The target is an acyl carrier protein from Catenibacillus scindens, one of a family of small helical proteins that ferry acyl chains between enzymes. The binder is a nanobody, numbered sequentially along its chain rather than by an antibody scheme.

Target sequence: MEFEKLKKIIADTLNTDGEAITMDTHLINDLGADSLDLLQISMAVEREFDIEIPEDQMDALCQVRGAVDYIRHIAGK

Starting nanobody: QVQLVESGGGLVQVGGSLRLSCVVSGSVSSIFILGWYRQAPGKRREMVADIFGYSITNYAGSVKGRFTISRDNAKKTSYLQMNNVKPEDTGVYYCRLVNYNDYWGQGTQVTVSS

Computed backbone of the complex, before any changes:
């Protein structure tokens, strides 16, 4: 569930086919995301999951697994 | 309110170095891009560098390898280290913070003299 929602956010923001996105995808290295893309993805994640992402987690959003793991951690509270 | 105050501008000789600072005051979210833009007379304002998080940086091709953007871990200050400056680096340098809103500083003049 978290992964599928995140995949859609990334695909919509980057205007790309979400079917190629996996847990091992890197947003910059694999998908070419720039700073604005990452900002928009981060804001969409905050809205979708009703969370506030701490400053020290921003770099983790670059990798899908890192983002999914963080989102699942918050949900486990 | 969020305010951005640039400092460190001035006159610098070709090949020299200059460090710009941007102090962010007010309350900001933890998600933002902090960047530097510049505008020469008669030209469009252009991106110089930006940073997302602590290490995700982007540079204009014309400054790559010469300029370095950084930020203080306490999130109060961004720096633009300008090395090996060229005449085309002359312009007004603006600090920009982008989150749910778009904030600009007042600008600081950099003039590269030969």
């Amino acid at each position: 569930m978290e992964f599928e929602k995140l995949k859609k956010i990334i695909a919509d923001t980057l205007n790309t086919d979400g079917e190629a996105i996996t847990m091992d995808t890197h947003l910059i290295n694999d998908l070419g995301a720039d700073s604005l893309d990452l900002l928009q993805i981060s804001m969409a994640v905050e809205r979708e999951f009703d969370i506030e992402i701490p400053e020290d987690q921003m770099d983790a959003l670059c990798q899908v697994r890192g983002a999914v793991d963080y989102i699942r951690h918050i949900a486990g509270k | 309110q969020v305010q951005l105050v640039e400092s460190g501008g001035g006159l610098v000789q070709v090949g020299g170095s200059l460090r710009l600072s941007c102090v962010v005051s007010g309350s900001v979210s933890s998600i933002f891009i902090l960047g530097w833009y510049r505008q020469a007379p008669g030209k469009r304002r252009e991106m110089v560098a930006d940073i997302f998080g602590y290490s995700i940086t982007n540079y204009a091709g014309s400054v790559k390898g010469r300029f370095t953007i950084s930020r203080d871990n306490a999130k109060k200050t961004s720096y633009l280290q300008m090395n090996n400056v060229k005449p085309e680096d002359t312009g007004v340098y603006y600090c920009r913070l982008v989150n749910y809103n778009d904030y600009w500083g007042q600008g600081t003049q950099v003039t590269v003299s030969s």

The site was mostly helical, with the target's nonpolar Leu38, Leu39, Met43 and Met58 lying among Ser35, Ser42 and the acidic Glu46, Glu55 and Asp59. The starting nanobody met it with CDR1 (Ser30, Ile31, Ile33), CDR2 (Asp50, Phe52, Tyr54, Ser55, Ile56), CDR3 (Val98, Tyr100) and framework Arg71.

All structures and binding changes here are computational predictions, not observations. Each variant was made from the current lead, initially the starting nanobody, and compared with it.

## Variant 1: positions 32 and 54

Phe32 to Pro in CDR1, with Tyr54 to Gln in CDR2, was predicted to strengthen binding. Phe32 had only grazed target Leu39, whereas the compact proline ring rested against Leu39 and Met58. Gln54 kept the backbone hydrogen bond to target Asp59 and leaned on Asp56 instead of Glu55. The binder's Ile31 lost its contacts with target Leu39, Ser42 and Glu46. Neither edit can be credited separately, and both went into the current lead.

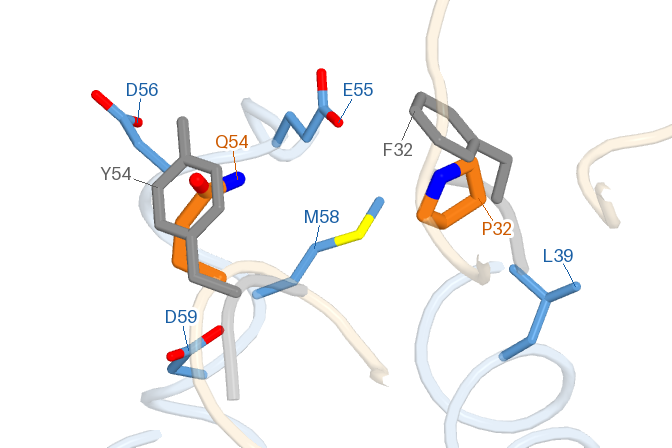
Phe32 to Pro and Tyr54 to Gln near target Leu39, Glu55, Asp56, Met58 and Asp59, with old side chains gray, new ones orange and target residues blue. Here and below, any dashes link polar atoms that lie close in one sampled model; a bond that most other predictions lack is treated as absent in the text.

## Variant 2: position 53

Gly53 to Leu in CDR2 gave a much poorer predicted binder. The glycine had sat just within reach of target Glu55, Met58 and Asp59, and the variant could not be placed reliably. Leucine may not fit there, or the loop may need a backbone shape that favors glycine.

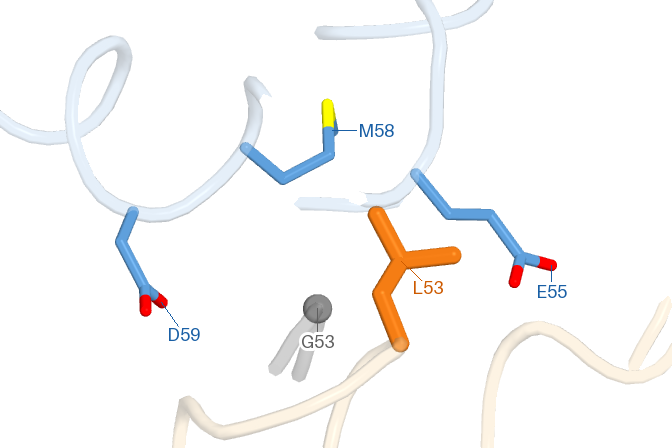
Gly53 to Leu beside target Glu55, Met58 and Asp59.

## Variant 3: position 50

With Asp50 to Leu in CDR2, predicted binding was far weaker. Aspartate had hydrogen-bonded to target Ser35, which a leucine side chain cannot do. No dependable pose emerged, so blaming the lost bond is an inference.

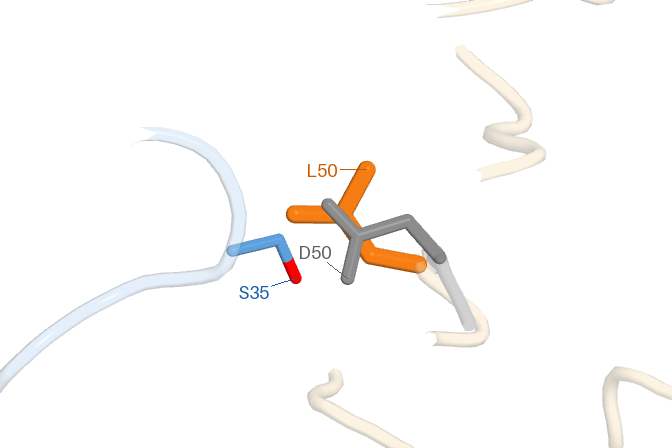
Asp50 to Leu near target Ser35, with the variant overlaid on the earlier design's pose.

## Variant 4: positions 32 and 100

Pro32 to Lys in CDR1, with Tyr100 to Met in CDR3, was expected to give a stronger binder. Lysine kept proline's contacts with target Leu39 and Met58, reached Ser42 and Met43, and formed a salt bridge with Glu46. Its long nonpolar stem and charged tip plausibly suit a greasy patch with an acidic edge.

Tyr100 had touched target Met43 and hydrogen-bonded to Glu46, while Met100 made no lasting contact. The binder's Ile31 gained target Glu55, but Ile33 lost Leu36 and Phe52 lost Leu39. The gain belongs to the pair of edits, and this variant became the current lead.

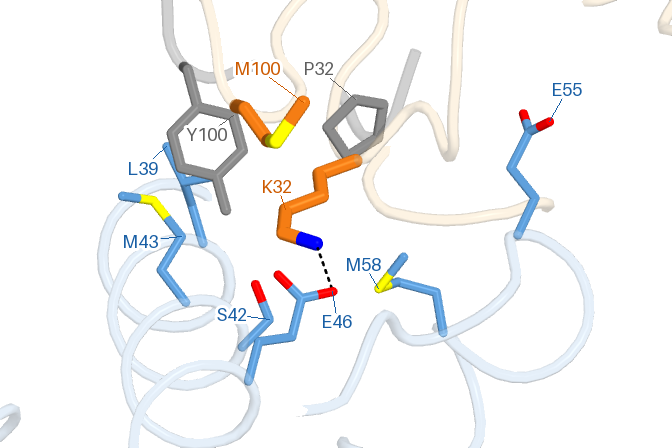
Pro32 to Lys and Tyr100 to Met with target Leu39, Ser42, Met43, Glu46 and Met58.

## Variant 5: position 52

Phe52 to Leu in CDR2 was predicted to weaken binding. Leucine still met target Leu38 and Met58, but probably covered them less fully than the broad ring. CDR1 also shifted, with the binder's Lys32 ceding target Leu39 and Ser42 to Ile31.

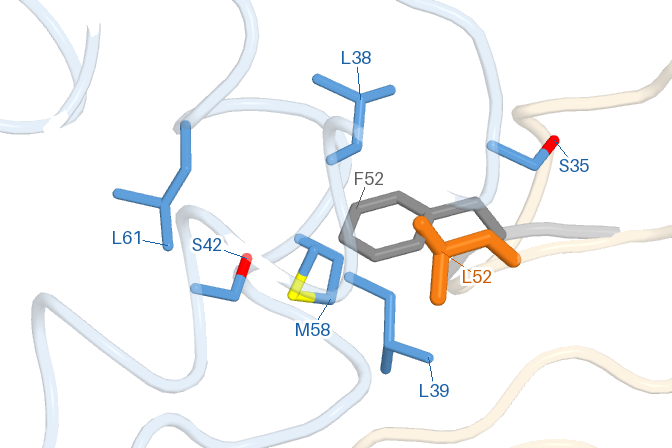
Phe52 to Leu among target Leu38, Leu39 and Met58.

## Variant 6: position 54

Gln54 to Ile in CDR2 produced a poorer predicted binder. The backbone bond to target Asp59 and the contact with Glu55 both survived, and Asp56 was added, so the contacts do not explain the drop. A wholly nonpolar side chain may sit badly among these acids.

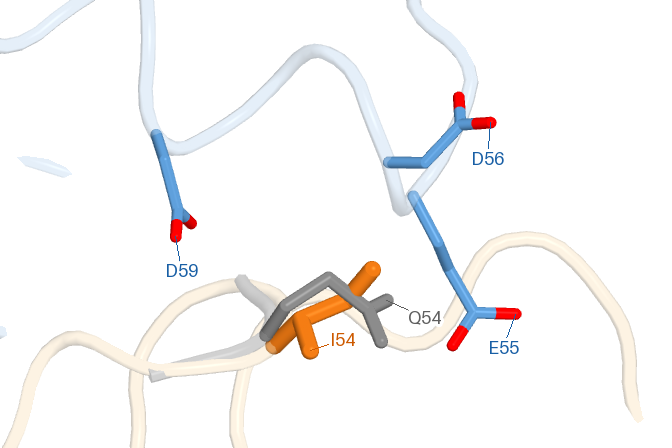
Gln54 to Ile beside target Glu55, Asp56 and Asp59.

## Variant 7: positions 30 and 54

Predicted binding was weaker with Ser30 to Tyr in CDR1 and Gln54 to His in CDR2. Tyrosine traded serine's hydrogen bond to the target's Ile53 backbone for contact along Glu52 to Glu55. His54 held the backbone bond to target Asp59 but moved from Glu55 to Asp56. The wider contact brought no net benefit, and either edit could be responsible.

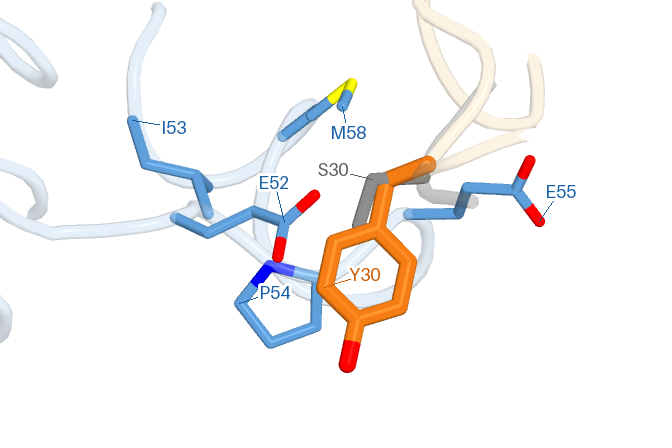
Ser30 to Tyr near target Glu52, Ile53, Pro54 and Glu55.

## Variant 8: position 33

Ile33 to Ser in CDR1 was expected to make a much weaker binder. Isoleucine had lain against target Ser35 and Leu39, whereas serine kept no consistent contact. The small polar side chain probably left that surface poorly covered.

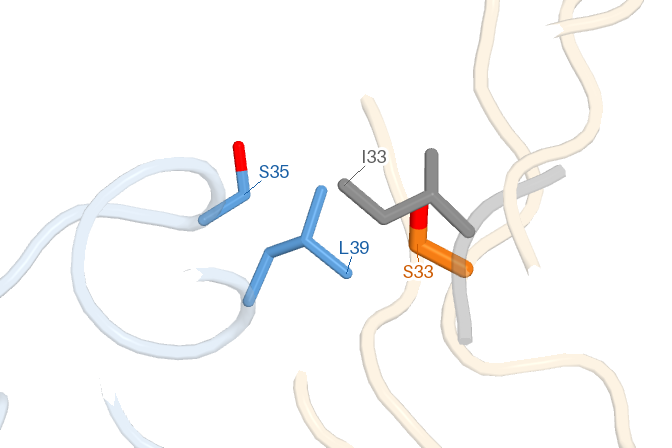
Ile33 to Ser opposite target Ser35 and Leu39.

## Variant 9: positions 31 and 58

Ile31 to Leu in CDR1, with Asn58 to Asp in CDR2, was predicted to weaken binding sharply. Leu31 stayed against target Glu55 and added a backbone hydrogen bond to it, but the binder's Lys32 lost target Ser42 and Met43. Asn58 had skimmed target Ser35, and Asp58 skimmed Asp34 too, bringing like charges close. Charge repulsion or the CDR1 shift could have contributed.

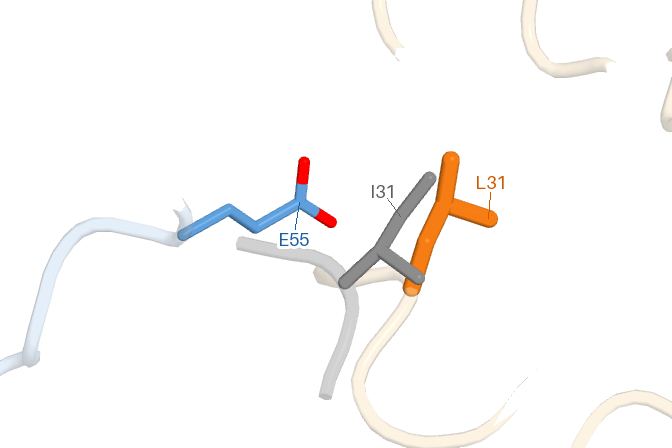
Ile31 to Leu next to target Glu55.

## Variant 10: positions 31 and 52

Combining Ile31 to Leu in CDR1 with Phe52 to Thr in CDR2 gave a far poorer predicted binder. Ile31 had touched target Glu55, and Phe52 had covered Leu38 and Met58, but the new pose was too uncertain to read. Losing the ring is a plausible cause, though Leu31 may have shared in the cost.

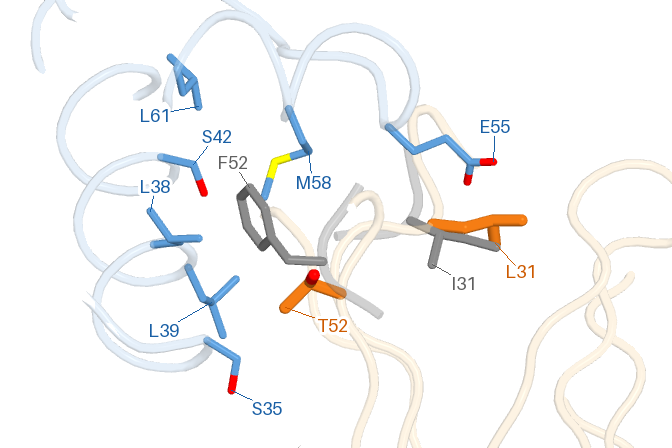
Ile31 to Leu and Phe52 to Thr with target Leu38, Leu39, Glu55 and Met58.

## Variant 11: position 58

Asn58 to Leu in CDR2 left predicted binding weaker. Where asparagine had brushed target Ser35, leucine pressed against Asp34 and Ser35, and the binder's Gln54 gained a hydrogen bond to target Glu55. Covering polar groups with a side chain unable to bond to them may have outweighed the added contact.

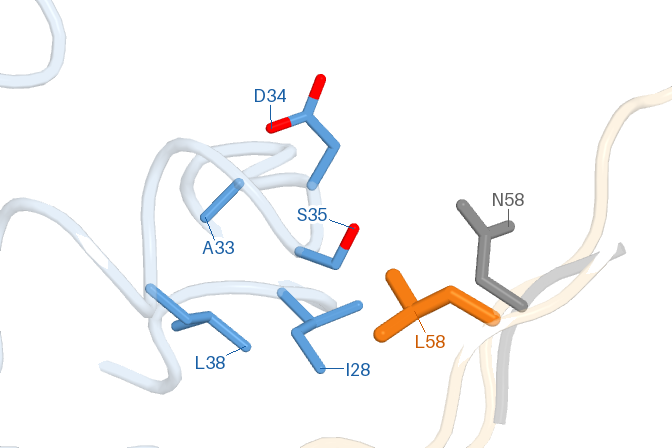
Asn58 to Leu near target Asp34, Ser35 and Leu38.

## Variant 12: position 32

Lys32 to Tyr in CDR1 was expected to yield a weaker binder. Tyrosine hydrogen-bonded to target Glu55 but gave up the Glu46 salt bridge and the contacts with Leu39, Ser42, Met43 and Met58. The binder's Ile31 took over target Leu39 and Ser42, apparently without compensating. This single edit supports a contribution from lysine in variant 4.

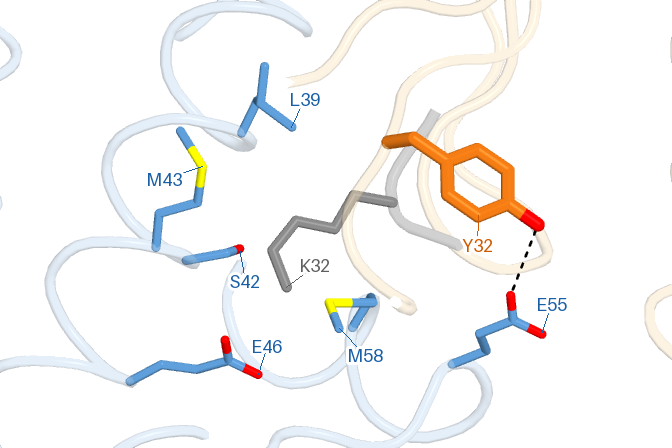
Lys32 to Tyr with target Leu39, Ser42, Met43, Glu46, Glu55 and Met58.

## Variant 13: positions 52 and 55

Phe52 to Tyr and Ser55 to Ile, both in CDR2, were together predicted to weaken binding greatly. No trustworthy pose was found. Tyrosine added a hydroxyl to the ring that had faced target Leu38 and Met58, while isoleucine removed the hydroxyl that had bonded to target Asp59. Either could be costly.

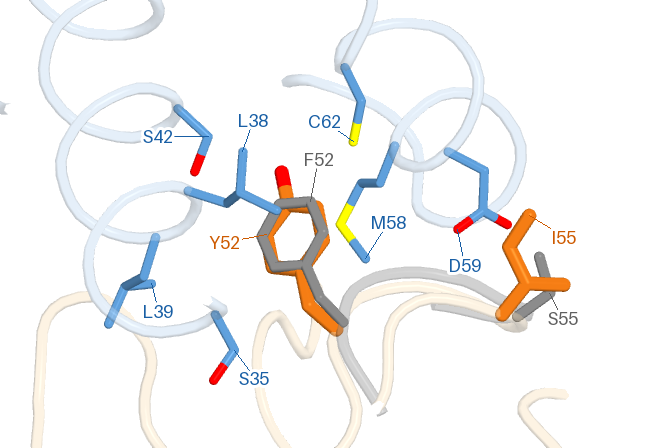
Phe52 to Tyr and Ser55 to Ile near target Leu38, Met58, Asp59 and Cys62.

## Variant 14: positions 31 and 52

Predicted binding was much weaker with Ile31 to Val in CDR1 and Phe52 to Ala in CDR2. The complex could not be modelled with confidence. Valine trimmed the residue beside target Glu55, while alanine removed the ring over Leu38 and Met58. The latter seems the likelier cause, but the edits were not separated.

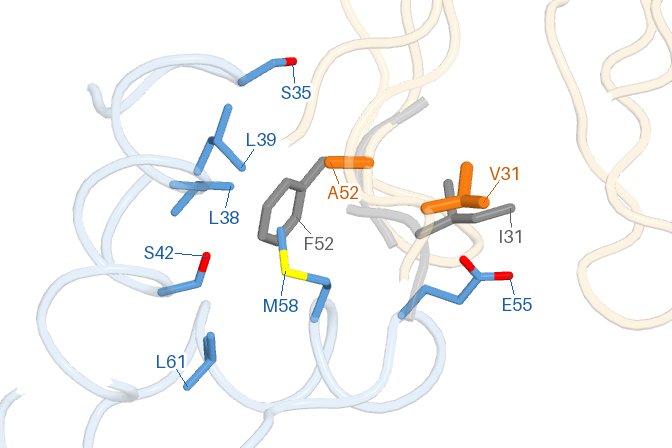
Ile31 to Val and Phe52 to Ala with target Leu38, Leu39, Glu55 and Met58.

## Variant 15: position 33

Ile33 to Glu in CDR1 made a far poorer predicted binder. Glutamate hardly reached target Ser35 and Leu39, where isoleucine had fitted closely, although the binder's Phe52 gained Leu39 and Ser42. Together with the serine result, this suggests that the position needs nonpolar bulk.

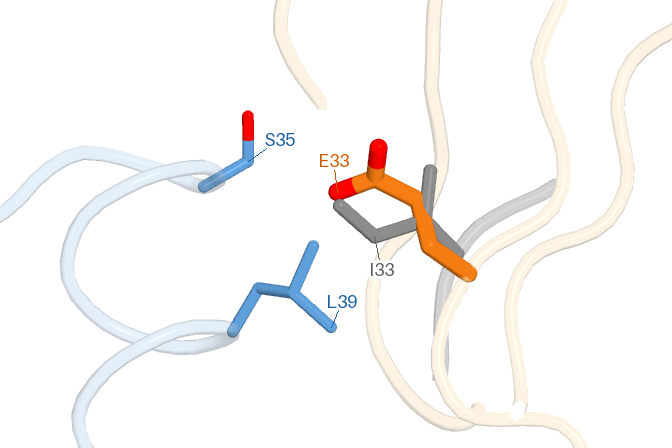
Ile33 to Glu facing target Ser35 and Leu39.

## Variant 16: position 30

Ser30 to Ala in CDR1 was predicted to strengthen binding. Alanine gave up the hydrogen bond to the target's Ile53 backbone and settled against Glu55, while the binder's Lys32 gained a hydrogen bond to target Ser42. Releasing the serine's bond may have let the loop seat better. The edit joined the current lead.

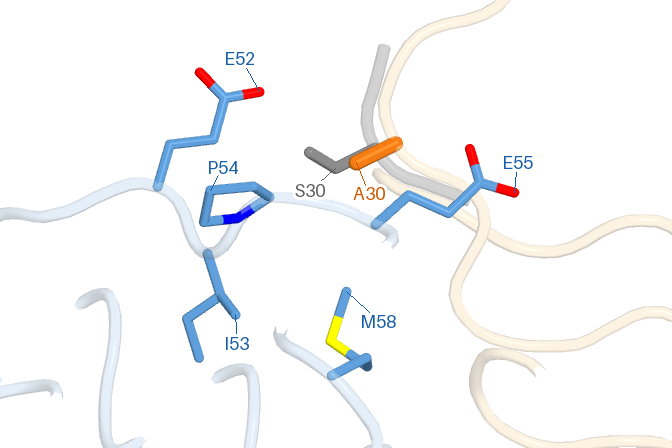
Ser30 to Ala beside target Ile53, Pro54 and Glu55.

## Variant 17: position 50

Asp50 to Gln in CDR2 was expected to give a far weaker binder. Glutamine still hydrogen-bonded to target Ser35 and also lay against it, while the binder's Lys32 lost its bond to target Ser42. A hydrogen bond at position 50 was thus not enough. Aspartate's short length or its charge may matter, which would also fit the leucine result.

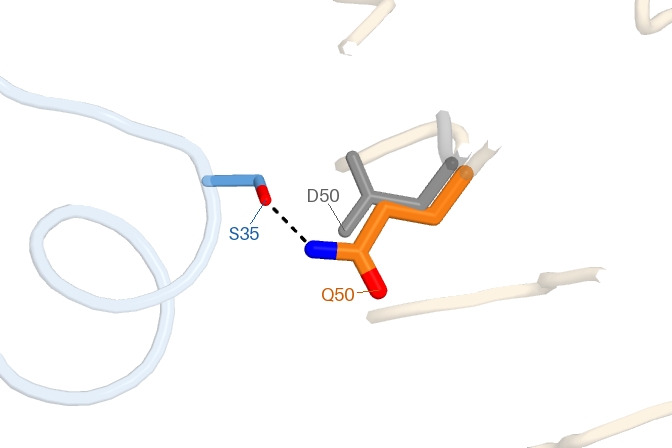
Asp50 to Gln next to target Ser35.

## Variant 18: positions 31 and 50

With Ile31 to Tyr in CDR1 and Asp50 to Tyr in CDR2, predicted binding was far weaker. Large rings replaced the residues that had met target Glu55 and Ser35, and no reliable pose resulted. Losing aspartate could be sufficient explanation, so the effect of Tyr31 remains unknown.

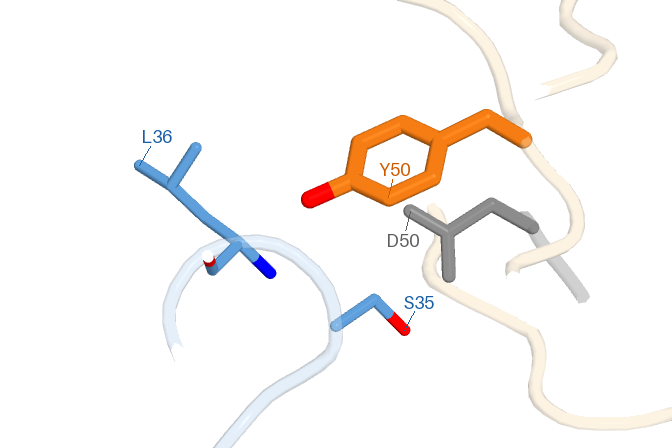
Asp50 to Tyr near target Ser35 and Leu36.

## What the predictions favor

Variant 16 was the best design overall, carrying Ser30 to Ala, Phe32 to Lys, Tyr54 to Gln and Tyr100 to Met. It was a much better predicted binder than the starting nanobody, with a moderately confident interface.

Final nanobody: QVQLVESGGGLVQVGGSLRLSCVVSGSVSAIKILGWYRQAPGKRREMVADIFGQSITNYAGSVKGRFTISRDNAKKTSYLQMNNVKPEDTGVYYCRLVNMNDYWGQGTQVTVSS

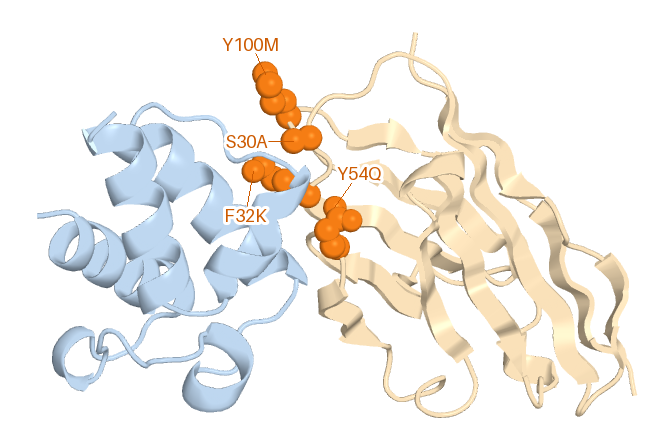
The whole final complex, with the target pale blue, the binder pale orange and side chains that differ from the start as orange spheres.

The predictions favor nonpolar cover for the target's Leu38, Leu39 and Met58, supplied by the binder's Ile33, Phe52 and Val98. They also favor a long, positive side chain at binder position 32, where lysine crossed Leu39 and Met58 to bond with Ser42 and Glu46.

Around that core, the preferred binder had short, acidic Asp50 at target Ser35, small Ala30 and Gly53, and polar Gln54 and Ser55 bonding to target Glu55 and Asp59. Its Arg71 formed a salt bridge with target Glu55, and its Ile56 rested on Asp59 and Cys62. Arg71, Ile56 and Val98 were never varied, and Ile31, Ser55 and Tyr100 were changed only alongside other edits, so their requirements are less certain.

The predictions argue against polar residues at binder position 33, shrinking Phe52, enlarging Gly53, replacing Asp50, and placing nonpolar side chains at 54 or 58, where the target presents acidic and polar groups.